Designing a minibinder against a cytochrome c domain-containing protein

The target was a cytochrome c domain-containing protein from Boreoeutheria, possibly a single domain of it.

Target sequence: MKLPGALLLLGAALLLTSGGDCGICPAIKEEVGLLVGPSVPDYLMFVEKYKKDNATLENAKNLKTCVDNKLTEEDKENVLSLLARIDANKYC

Starting binder sequence: SLREIVKQLATNLKAMGLDVEGDEEYVEEESEESLGYIVLDEVKIFDKEEGVYLVISHWFHPKKLRNRLRFYVLDADSGLILRQMSVNLNPQ

Folding the sequences together gives this model.
């Protein structure tokens, strides 16, 4: 009884190929959500799924560090709330 | 810095193959309204140490049915846009 991440990724790919569908691109939602999330490893694993080169992973690590240093918990909650509101918006 | 966050996020999104536009510094930019977009939602993040805001806003084009997520950094004193980028949320 689990929803494997591969199924979620497959769903995201299908949405991308539908053309003209309203909705936040799942990749962007996941990217930003993980970026403001509590887990550096989870964020890096996500980025690694798209590109494994050293420069991209180093950039992702630096970005996550900056976000964790500069954003308060309230800031992070507000970003997550924005993503949820966009995702719920039928015109997206 | 908030400027670095926007810069690195734009780099990451481009590396993932996402549709990033307007990744620029010190922008003399027309408003999104002149491009036909309307703002639906936004959050603001203030960095007291550097005196800047990071604004993350959801923009919608009602004729083209297109959605953008815009990240921009404003100098709190001057209102200048120090850095910005947008990512198109709809596939294609």

Every structure and every effect on binding described here came from computer prediction, not from measurement.

Round 1 tried Q8H+L89Y. Q8, in the binder's first helix, lay against target N59 and L63, while L89, on its fourth strand, touched target I24 and I28 and shared a backbone hydrogen bond with C25. Our model estimated that the pair left binding about unchanged. H8 added a hydrogen bond to target N59, but Y89 gave up the backbone bond, so gain and loss may have cancelled. The starting design remained the parent.

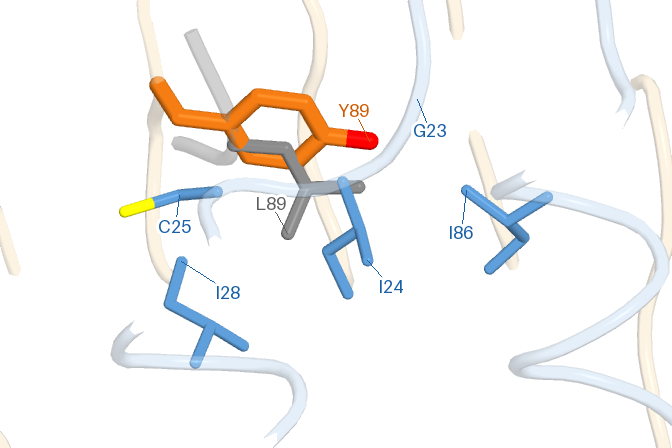
L89Y near target G23, I24, C25 and I28, with the old side chain gray, the new one orange and target residues blue. Throughout, dashed lines are the polar contacts of just the one model drawn; the discussion ignores those that don't recur across predictions.

Round 2 tried T11I+N90Q. Helix residue T11 only grazed target N59, and loop residue N90 was similarly loose against target C22, G23 and C92. By the model's reckoning, the variant bound about as well as the parent. I11 stayed marginal, and the longer Q90 hydrogen-bonded to the target's C22 backbone, apparently to little benefit. Neither was kept.

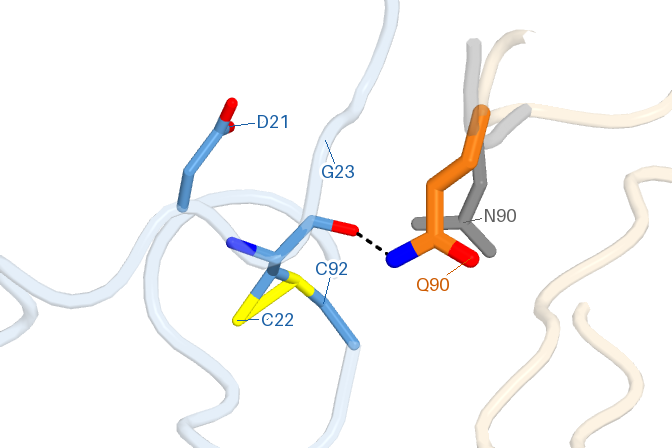
N90Q beside target D21, C22, G23 and C92.

Round 3 combined Q8H+L65R+L89Y. The binder's Q8 and L89 sat as before, and L65, on the third strand, had no lasting contact with the target. The prediction marked this as a better binder, and it became the parent. R65 formed a salt bridge with target D21, Y89 hydrogen-bonded to the target's G23 backbone, and binder F60 moved from target Y91 to D21, C22 and C92. Since only L65R distinguished this variant from round 1, arginine made the difference in this background, probably by pairing with the acidic loop residue and settling its neighbours.

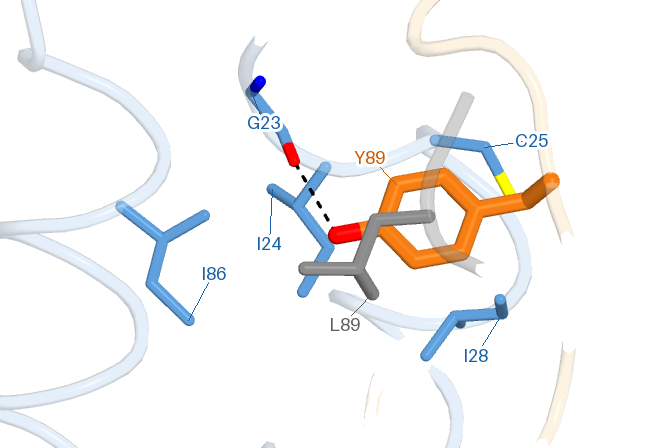
L89Y beside target G23, I24, C25, I28 and I86.

Round 4 tried N12W+L18I+D47Q. In the binder, helix residue N12 hydrogen-bonded to target Y43 and N59, loop residue L18 brushed target I28, and D47, on the first strand, formed a salt bridge with target K70. Together the replacements were predicted to hurt binding badly. W12 bonded to target E31 and spread toward Y50 and K51, I18 rested on target I28, and neutral Q47 still touched target K70. The added surface probably could not repay the loss of the original hydrogen bonds and charge pair.

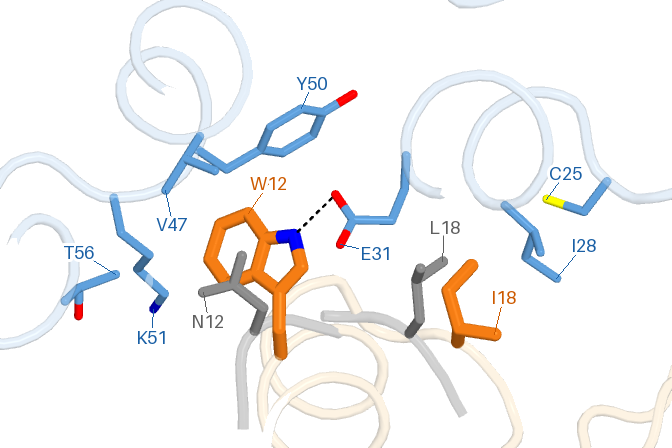
N12W and L18I among target I28, E31, V47, Y50 and K51.

Round 5 tried L2F+L69F+Y89R. Binder L2 lay at the fringe of target K70 and L71, third-strand L69 lightly met target I24, I28 and I86, and Y89 covered target G23 through C25 and I28. Our model estimated that binding diminished. Both phenylalanines made firmer contact, and R89 paired with target D21, but it abandoned target I24, I28 and the G23 hydrogen bond. Trading that aromatic cover for another charge near D21 may have been the cost.

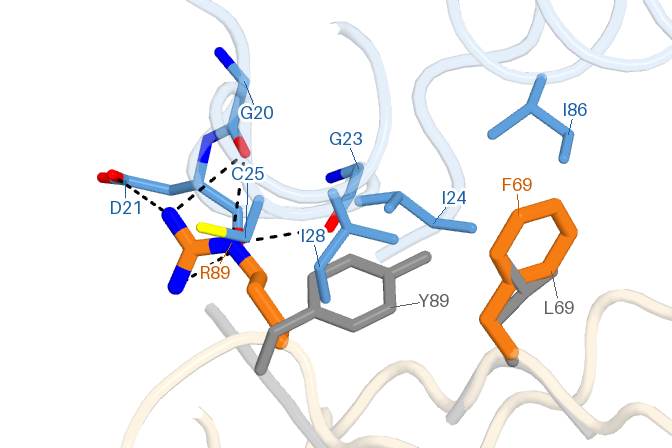
Y89R and L69F near target D21, G23, I24, I28 and I86.

Round 6 tried A15E+I45A+F71V. Helix residue A15 skimmed target K51 and T56, first-strand I45 rested on target L71 and D75, and third-strand F71 just reached target V32. By the model's reckoning, this was a weaker binder than the parent. E15 gained a salt bridge to target K51, but A45 lost target L71 and V71 made no stable contact. Shrinking the hydrophobic side chains probably outweighed the new charge pair.

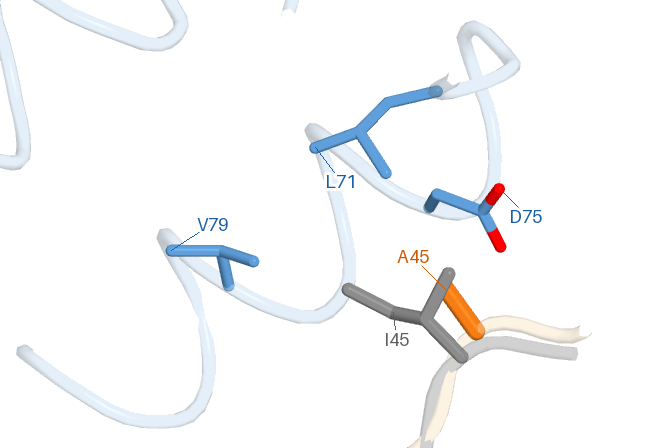
I45A beside target L71, D75 and V79.

Round 7 tried R65K+Y89L, altering the binder's salt bridge to target D21 and its hydrogen bond to target G23. The prediction rated it a worse binder. L89 recovered its backbone bond with target C25, but K65 did not hold target D21, and binder F60 and N67 also lost their grip there. Positive charge alone seemed insufficient, perhaps because lysine lacks arginine's reach and broad hydrogen-bonding tip, though the change at 89 may have contributed.

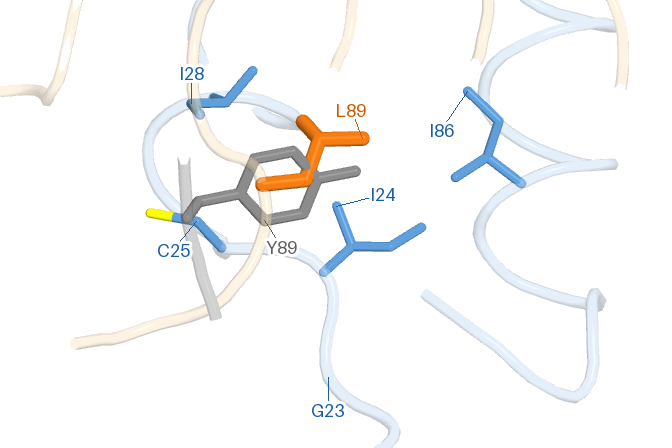
Y89L beside target G23, I24, C25 and I28.

Round 8 tried T11I+W59M. In this parent, T11 rested against target N59, while the binder's W59, on the second strand, made no persistent target contact. The pair was predicted to help binding, and the variant became the parent. I11 still touched target N59 and M59 stayed off the interface, so the contacts did not explain the gain. T11I had appeared in a neutral pair in round 2, but with a different parent and partner, so neither replacement could be credited alone.

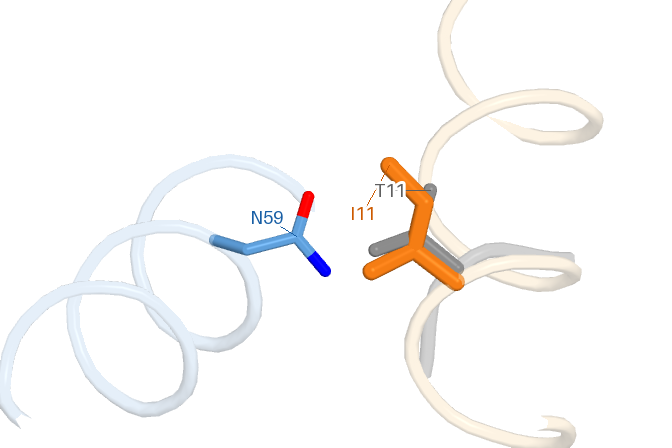
T11I beside target N59.

Round 9 tried L40R+L69A. First-strand L40 touched target C92, and L69 sat loosely by target I24, I28 and I86. Our model estimated a large drop in binding. R40 shifted to target Y91, A69 lost touch with the target, and binder R65 lost its salt bridge to target D21. A new charge and a hollow beside hydrophobic residues may have unsettled this end of the interface.

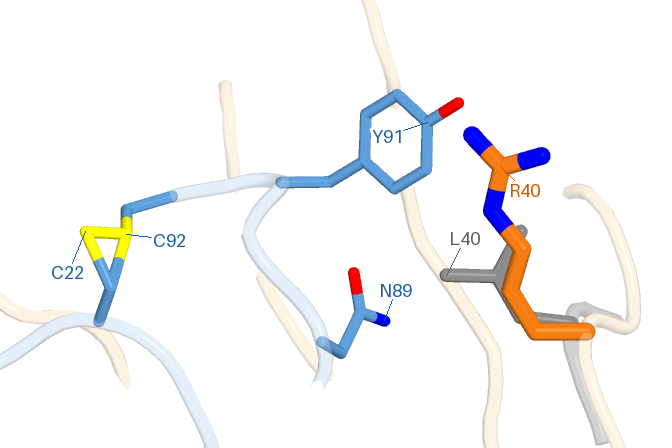
L40R near target C22, N89, Y91 and C92.

Round 10 tried L13W+E49K. Helix residue L13 lay against target E31, and loop residue E49 formed a salt bridge with target K70. By the model's reckoning, the variant was far weaker than the parent. W13 reached target I28 and hydrogen-bonded to E31, but binder L9 lost E31, and K49 made no lasting contact. Charge reversal next to a target lysine was a likely cause, possibly worsened by crowding from tryptophan.

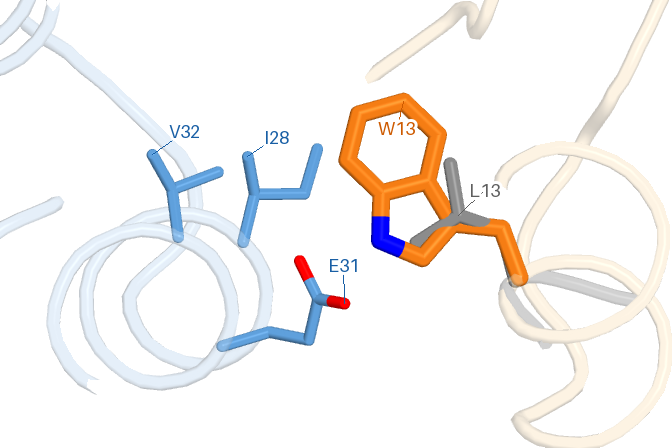
L13W beside target I28, E31 and V32.

Round 11 tried N12H+H58I+Q92Y. Binder N12 bonded to target Y43 and N59, second-strand H58 touched target I86, and terminal Q92 grazed target P26. The prediction marked this as a much worse binder. H12 touched target V47 instead, I58 added target L82, and Y92 found no partner. As in round 4, a ring at position 12 erased asparagine's hydrogen bonds, suggesting that the site suits a small amide.

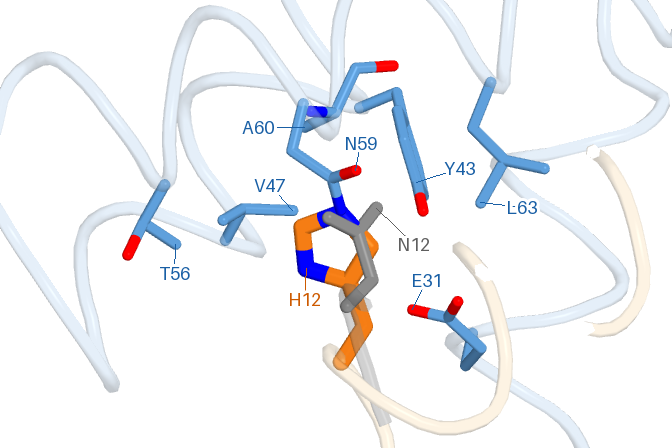
N12H among target Y43, V47, T56 and N59.

Round 12 tried H58T+L69F, where binder H58 met target I86 and L69 lightly met target I24, I28 and I86. The pair was predicted to hurt binding severely. T58 added target L82 and F69 pressed more firmly on the same hydrophobic patch, yet binder F60 left target D21 and C22, and L40 left target C92. Local gains may have come at the price of the neighbouring fit. Both smaller and larger residues at 69 had now appeared in weaker variants, though never alone.

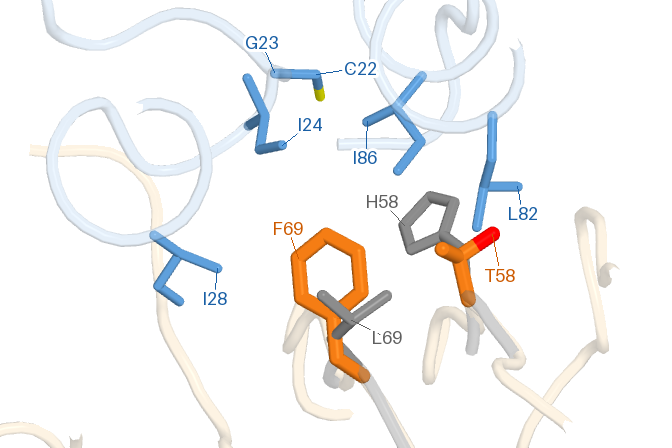
L69F and H58T near target I24, I28, L82 and I86.

Round 13 tried H8N+L9F+M16L, all in the first helix. H8 bonded to target N59, L9 touched target E31 and L63, and M16 spanned target A27, E31, F46 and Y50. Our model estimated that binding fell sharply. F9 extended to target V32 and L35, but N8 kept only the backbone bond to N59, and L16 lost target A27 and E31. Branched leucine probably could not match methionine's reach, and the bulkier F9 may have strained the fit.

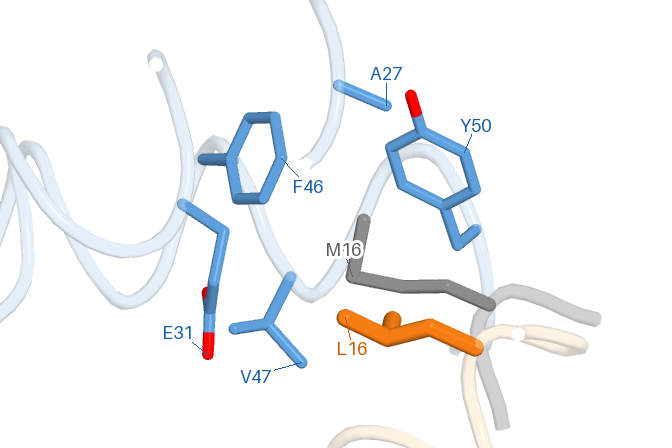
M16L among target A27, E31, F46 and Y50.

Round 14 tried E42D+F71L. First-strand E42 was at the edge of target L82 and R85, and F71 scarcely reached target V32. By the model's reckoning, the variant was about as good as the parent, which was retained. D42 stayed peripheral and L71 made no stable contact. Conservative changes at these margins seemed tolerated, which hinted that the loss in round 6 lay elsewhere than the missing V32 contact.

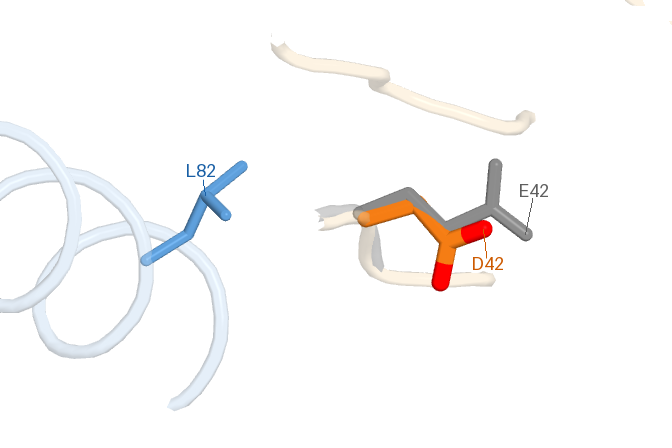
E42D near target L82.

Round 15 tried I45M+N67Q. Binder I45 rested on target L71 and D75, and third-strand N67 hydrogen-bonded to the target's D21 backbone. The prediction rated this a far worse binder. M45 added target V79, but Q67 lost the hydrogen bond, and binder F60 left target D21 and C22. An amide just one carbon longer may have been misplaced for holding this loop.

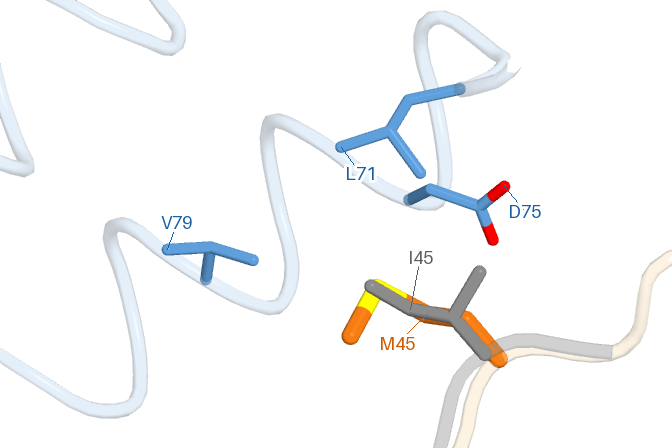
I45M beside target L71, D75 and V79.

Round 16 tried M16F+D47Y. Binder M16 lay across target A27, E31, F46 and Y50, and D47 paired with target K70. These replacements were predicted to hurt binding greatly. F16 exchanged target A27 for V47, and Y47 hydrogen-bonded to target K70, but binder E49 lost its salt bridge too. Leaving that lysine without either acidic partner was a plausible cause, alongside the stiffer ring at 16.

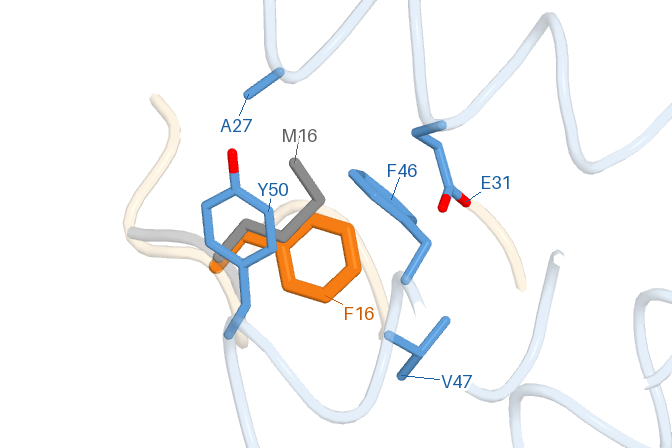
M16F among target A27, E31, F46, V47 and Y50.

Round 17 tried M16K+F60Y+R65H. Binder M16 sat as before, second-strand F60 touched target D21, C22 and C92, and R65 paired with target D21. Our model estimated a large loss of binding. K16 formed a salt bridge with target E31, while Y60 and H65 both hydrogen-bonded to the target's C92 backbone. Together with binder N67, they let go of target D21, and the new polar contacts apparently could not compensate.

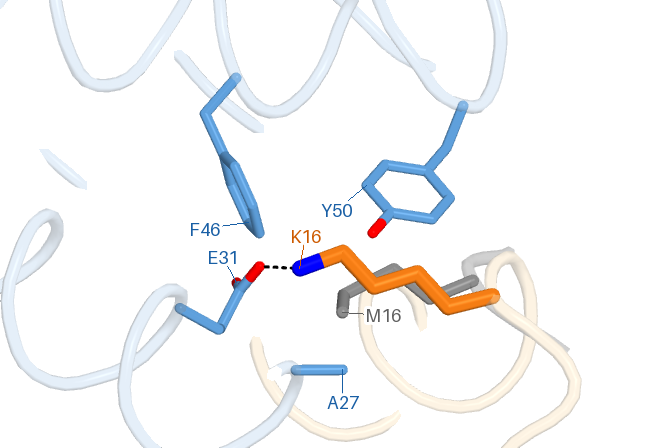
M16K among target A27, E31, F46 and Y50.

The best design overall came from round 8 and carried Q8H+T11I+W59M+L65R+L89Y. It was predicted to bind far better than the start, with a confidently modelled interface.

Final binder sequence: SLREIVKHLAINLKAMGLDVEGDEEYVEEESEESLGYIVLDEVKIFDKEEGVYLVISHMFHPKKRRNRLRFYVLDADSGLILRQMSVNYNPQ

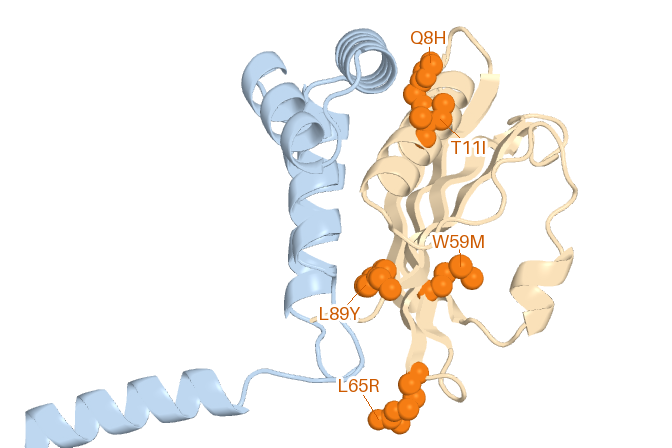
The final complex, with the target pale blue, the binder pale orange and side chains differing from the start as orange spheres.

The predictions favored a binder that held the target's D21 to C25 loop, using arginine at 65 for the salt bridge, a short amide at 67 for the backbone, and aromatic rings at 60 and 89. Along the helix, they favored asparagine at 12 for target Y43 and N59, flexible methionine at 16 for target F46 and Y50, and aliphatic residues at 5, 9 and 13 against the surface running from target E31 to L63 and V67. Elsewhere, the best design placed acids at 47 and 49 by target K70 and at 41 by target R85, isoleucine at 45 on target L71, histidine at 58 on target I86, and leucines at 40 and 69.

Because the replacements came in groups, most of these preferences remained inferences. The predictions argued against large rings at 12 and 13, resizing 69, removing the acids near target K70, and loosening the hold on target D21. Extra contacts were rarely enough to improve predicted binding when existing hydrogen bonds or salt bridges were lost.